# Side-chain substitutions in a minibinder against MK0012

The target was the UPF0254 protein MK0012 from Methanopyri, and the sequence used may represent one domain of it.

Target sequence: MLRVATAECFTHGFVGREIHASASGYTGELGSEILGTELEGKVSVVAACFIPTVSGLRSLLGIDPPEPDEVSKSGAKAYREETDRKVAVMMARAVRERTGADVGIGTTAGIGRGAICLDDGEITLLGRTDVHANLLKPDERIRKRQLQGIKRSLVMFRAYFRCELDELLEEEWVEEVTRDLP

The starting design was a 94-residue minibinder: GEEEFIKQAAELLKKVKTKEDKEKLKEKIKEYLKEFYGAENVEMKKSGTSTDGRRKAGALATAADGNQFLIKLSVDESSEYRFKLYIFPSEDSN

The site on the target combined nonpolar and aromatic residues (L2, I123, Y160, F161, C163, L165), acidic residues (D102, E122, E164, D166, E176) and basic ones (K42, R162, R179). The binder faced it mainly with four strands. Structures and outcomes alike were computed rather than measured, so every effect on binding is at best a reasonable estimate.

## 1. K15N and R55K

For K15N with R55K, the predicted verdict on binding was an improvement. Neither binder position, 15 in the first helix or 55 in the second strand, held a stable target contact before or after. Elsewhere, binder Y86 came against target M1, and binder K56 lost its salt bridge to target E176. These shifts did not clearly explain the gain. Both substitutions were carried forward.

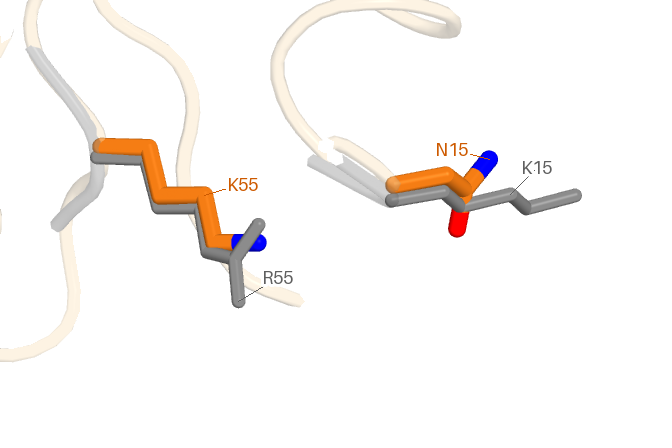
K15N and R55K are shown with old side chains in gray and new ones in orange; target residues, blue in the close-ups, are too distant to be drawn here. These views use one predicted model apiece and draw its polar contacts as dashes; the description keeps to bonds found in a majority of the models.

## 2. G48V and E91P

According to the predictions, G48V with E91P appeared to boost binding. Position 48, in the first strand, only grazed target D166 with either residue, and loop position 91 had no lasting contact. The salt bridge from binder K56 to target E176 returned. Valine suits strands better than glycine, and proline restricts loops, so the benefit may have come from a stiffer binder. Both were kept in the current lead.

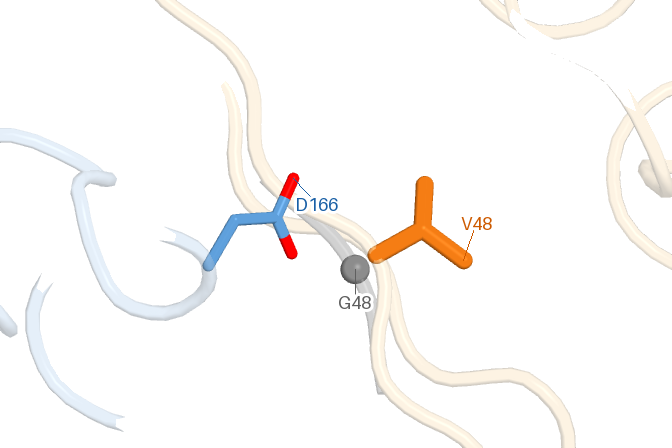
G48V is shown beside target D166.

## 3. S47D, A59M and K72N

Predicted affinity after S47D, A59M and K72N stood far below that of the current lead. In the first strand, S47 had rested against target L165. Aspartate added contact with target C163 and a hydrogen bond to the L165 backbone, but brought its negative charge close to target D166. Position 59 remained marginal, while N72 replaced lysine's packing against target Y160 with a hydrogen bond. Binder D52 also lost its hydrogen bond to the target R179 backbone. Charge repulsion and lost packing were both plausible causes, and the variant was discarded.

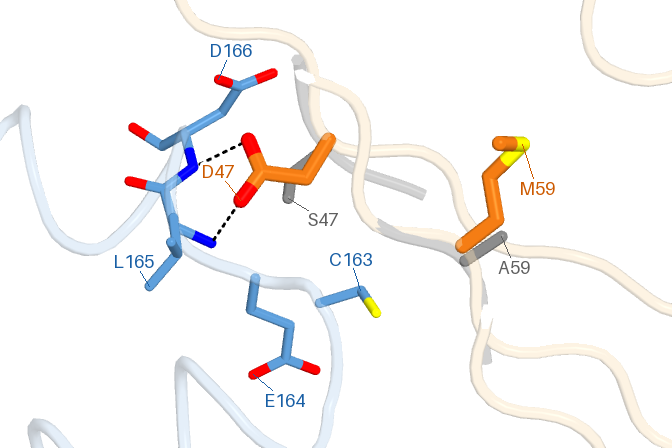
S47D and A59M are shown with target C163, E164, L165 and D166.

## 4. K45I and K72I

A binder carrying K45I and K72I was expected to lose much of its affinity. K45, in the first strand, had formed a salt bridge with target E164, whereas isoleucine made no persistent contact. In the third strand, I72 still lay against target Y160. Binder T49 lost its packing with target E176, and binder D52 lost its hold on target R179. Leaving position 45 without any partner may have loosened the strand, although K72I could also have contributed. Neither was kept.

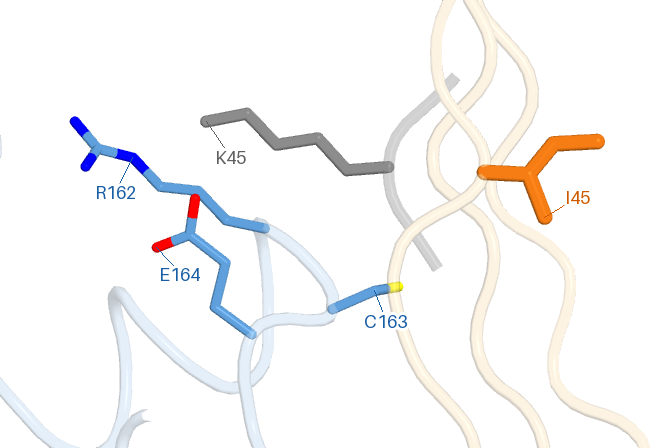
K45I is shown with target R162, C163 and E164.

## 5. L70Y and F88Q

Upon L70Y and F88Q, the complex was predicted to form far less readily. In the third strand, L70 had only brushed target F161 and C163, and tyrosine pressed against both as well as target L2. In the fourth strand, F88 had covered target K42 and F161, but glutamine retained only K42. Losing the aromatic pairing with F161 may have been costly, or tyrosine may have crowded its surroundings. The current lead was unchanged.

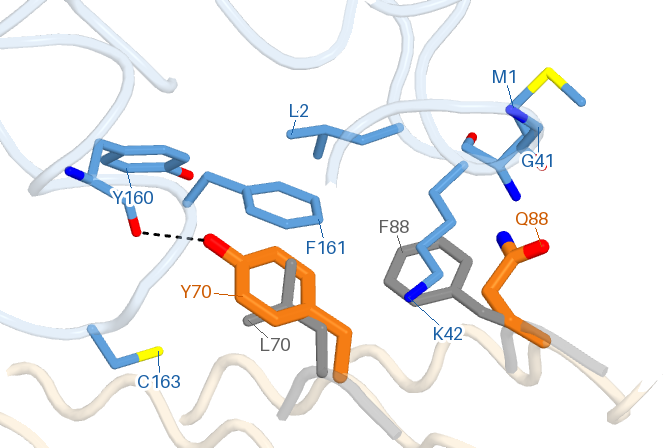
L70Y and F88Q are shown with target M1, L2, G41, K42, Y160, F161 and C163.

## 6. K22P and L60A

The computed verdict on K22P with L60A was much worse binding. The variant could not be placed on the target with confidence, so its contacts were unknown. Previously, K22 in the second helix had formed a salt bridge with target D166, and L60 in the second strand had leaned on target F161 and R162. Proline removes the charge and tends to break helices, while alanine leaves little side chain for packing. Either could have caused the loss, and both were dropped.

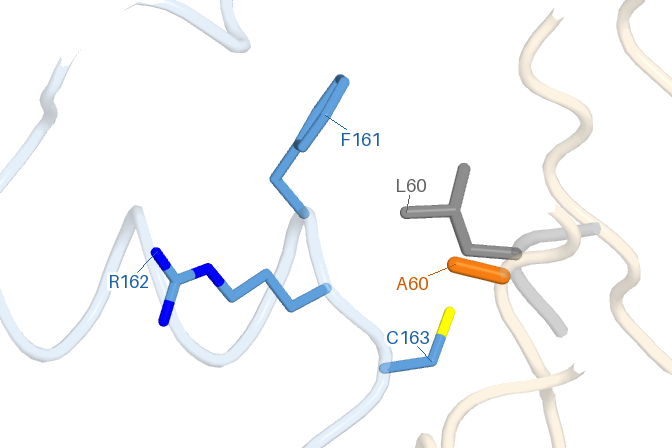
L60A is shown with target F161, R162 and C163, with the variant laid onto the earlier design's pose.

## 7. T51Y and Q68D

In the modelling, T51Y with Q68D appeared to compromise binding. T51, in the first strand, had hydrogen-bonded to target E176. Tyrosine lost that bond while spreading across target E176, V177 and T178, and neighboring binder residues T49 and D52 lost some packing. In the third strand, Q68D turned a hydrogen bond with target K42 into a salt bridge. A small hydroxyl-bearing residue may fit beside E176 better than a ring, though the two effects were not separated. The variant was set aside.

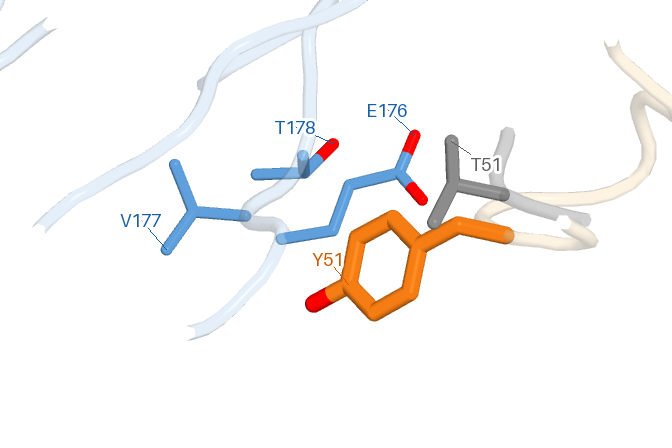
T51Y is shown with target E176, V177 and T178.

## 8. G58F and S74Y

After G58F and S74Y, computed affinity lay far below that of the current lead. G58, in the second strand, had scarcely reached target C163, whereas phenylalanine met target I123, Y160, C163 and L165. In the third strand, Y74 gave up serine's hydrogen bond to target E122, lying against it and bonding to target D120 instead. Binder T49, D52 and K56 each lost packing, suggesting that the added bulk disturbed the fit nearby. Neither substitution was retained.

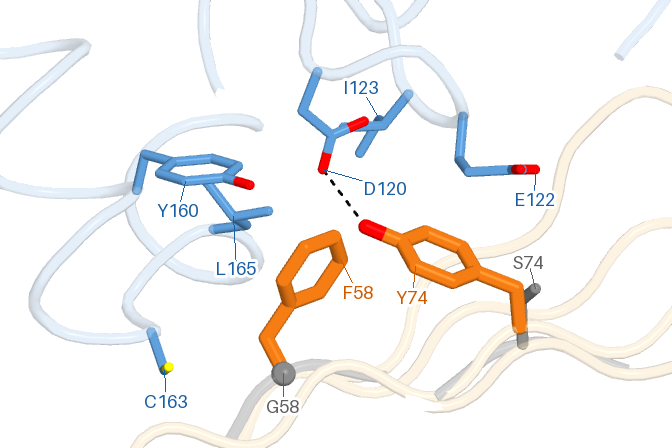
G58F and S74Y are shown with target D120, E122, I123, Y160, C163 and L165.

## 9. S47Y and A59E

With S47Y and A59E in the binder, affinity was expected to hold roughly steady. Tyrosine extended the contact at position 47 from target L165 to I123 and C163. Position 59, in the second strand, still only skimmed C163. There seemed to be room for an uncharged ring at 47, but the wider contact brought no net predicted gain in this pair. The current lead stayed in place.

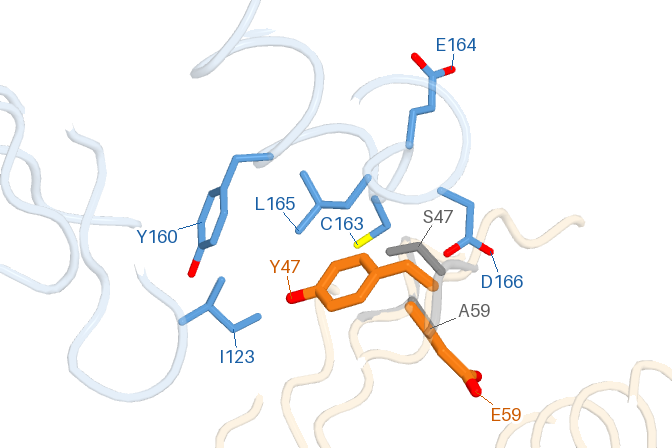
S47Y and A59E are shown with target I123, Y160, C163, E164, L165 and D166.

## 10. K46I and L60R

Following K46I and L60R, the modelled complex formed about as readily as before. Position 46, in the first strand, stayed at the fringe of target C163 and D166. R60 kept contact with target F161, hydrogen-bonded to its backbone and touched C163 in place of R162. However, its positive charge sat near target K42, which lost its hydrogen bond with binder Q68. These gains and losses may have cancelled, and the pair was not adopted.

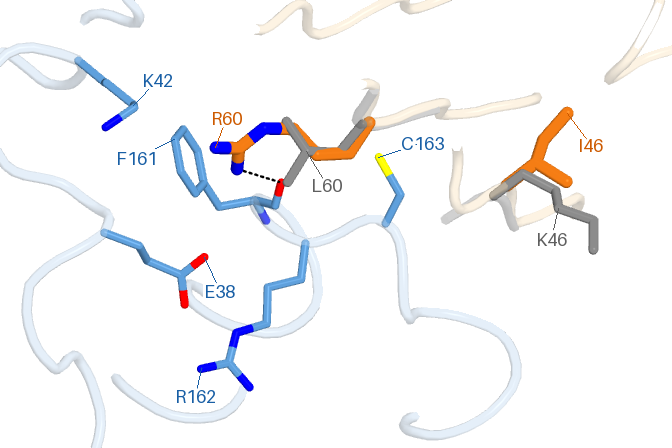
L60R and K46I are shown with target E38, K42, F161, R162 and C163.

## 11. A9L, K45N and K46L

For A9L, K45N and K46L together, the predicted verdict was improved binding. Position 9, in the first helix, had no regular target contact, and position 46 remained peripheral. N45 gave up the salt bridge to target E164, but hydrogen-bonded to the backbone of target R162 and nestled against C163, which binder L60 now also reached. The salt bridge was thus dispensable here. Unlike the earlier isoleucine, asparagine offered a polar group to the target backbone, which may have helped, although its effect was not isolated. All three entered the current lead.

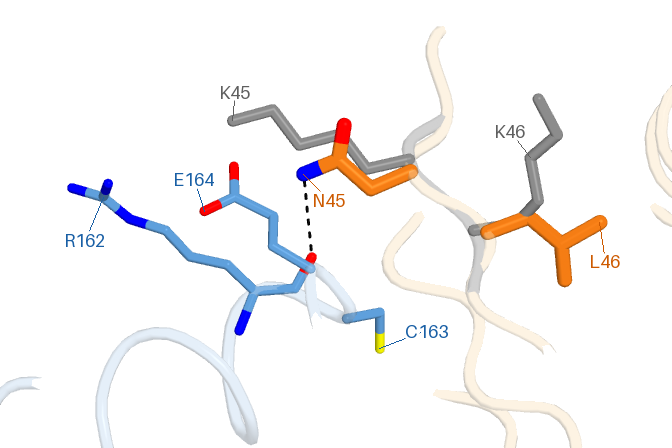
K45N and K46L are shown with target R162, C163 and E164.

## 12. K22R and Y86F

By the calculations, K22R with Y86F appeared to be about neutral. Arginine preserved the salt bridge to target D166. In the fourth strand, F86 lost tyrosine's hydrogen bond to target D102, but its ring stayed against L2 and D102 and also reached target M1. Charge at 22 and a ring at 86 may therefore have mattered more than the exact residues. Neither substitution was carried forward.

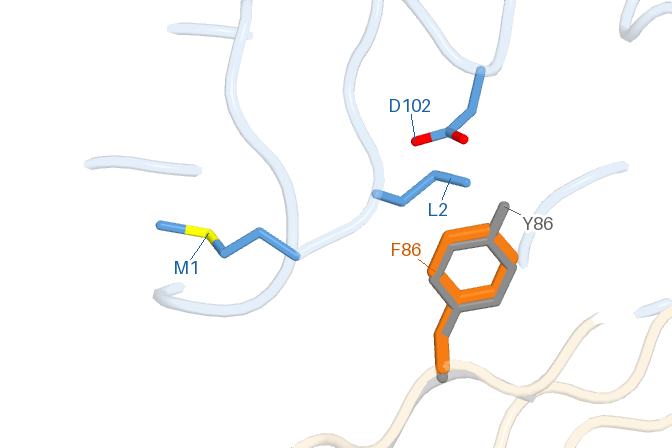
Y86F is shown with target M1, L2 and D102.

## 13. R82A and F88D

Modelled affinity after R82A and F88D fell below that of the current lead. In the fourth strand, alanine removed the salt bridge from R82 to target E122 and nearly all contact with it. D88 touched target K42 but, like the earlier glutamine, no longer met F161. An unfavorable approach of binder K84 to target R96 disappeared, evidently without compensating. Either the lost charge pair or the lost ring could explain the decline, and the variant was rejected.

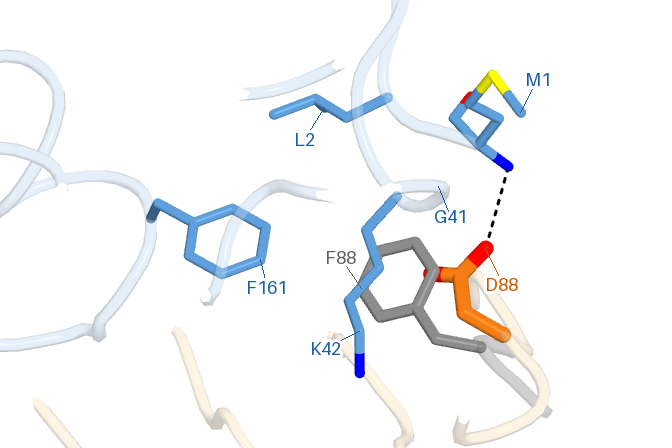
F88D is shown with target M1, L2, G41, K42 and F161.

## 14. L46D and L60E

Should the binder carry L46D and L60E, its affinity was predicted to fall. D46 made only glancing contact with target C163 and D166, though it brought an acid to an already acidic region. E60 still met target R162 and C163 but lost F161, and binder N45 lost its packing with C163. Both leucine and arginine at 60 had reached F161, so that contact may have been the important one. The current lead was retained.

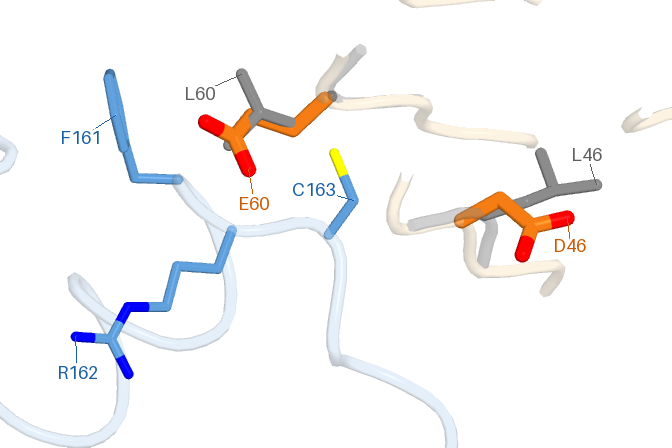
L60E and L46D are shown with target F161, R162 and C163.

## 15. K22L, D52Y and Q68N

Upon K22L, D52Y and Q68N, the complex was computed to form less readily. Leucine abolished the salt bridge to target D166. In the loop after the first strand, Y52 kept contact with target T178 but lost aspartate's packing and backbone hydrogen bond with target R179. N68 preserved the hydrogen bond to target K42, while binder N45, S47 and T49 lost packing. The missing polar anchors at 22 and 52 were the likelier causes. None of the three was kept.

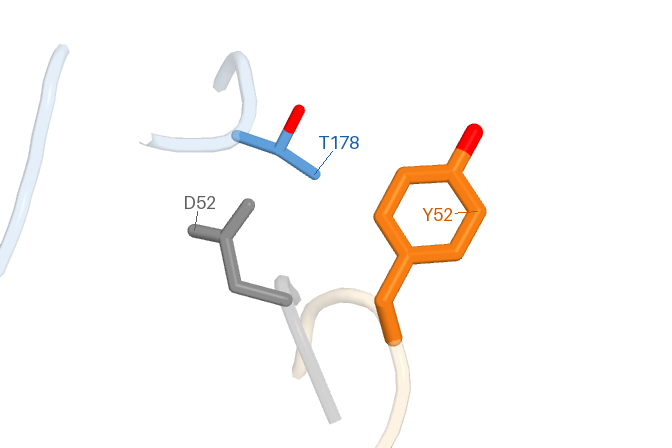
D52Y is shown with target T178, with the old binder laid onto the new pose.

## The final design and what the target favors

The best design was variant 11, which carried A9L, K15N, K45N, K46L, G48V, R55K and E91P. It was predicted to bind far better than the starting design, and its interface was modelled with confidence.

Final sequence: GEEEFIKQLAELLKNVKTKEDKEKLKEKIKEYLKEFYGAENVEMNLSVTSTDGRKKAGALATAADGNQFLIKLSVDESSEYRFKLYIFPSPDSN

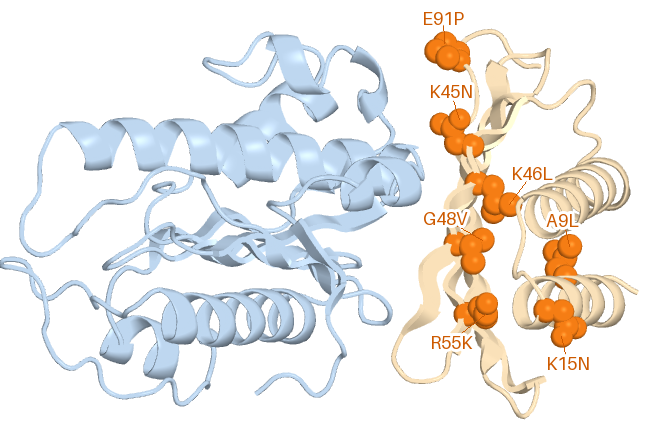
The whole final complex is shown with the target in pale blue, the binder in pale orange and side chains that differ from the start as orange spheres.

Because substitutions always came in groups, preferences at single positions remain inferences. The predictions favor nonpolar cover for target F161 and its neighbors, supplied by binder L60 and F88, with arginine tolerated at 60. Binder L70 and an aromatic ring at 86 cover target L2, and binder K72 lies against target Y160.

Around this patch, the predictions favor well-matched polar groups: a positive residue at 22 for target D166, threonines at 49 and 51 for target E176, and R54, K56, S74 and R82 around target E122. Binder N45 and D52 bond to the target backbone at R162 and R179, and binder Q68 bonds to target K42. Binder V48 adds a backbone hydrogen bond to target D166 and may stiffen its strand.

The predictions argue against acids at 46 and 47 near target D166, proline in the second helix, and replacements at 60 or 88 that give up target F161. Large rings at 51, 52, 58, 70 and 74 all appeared in variants with weaker predicted binding, even where they touched more of the target. Added contact was no substitute for preserving the existing fit.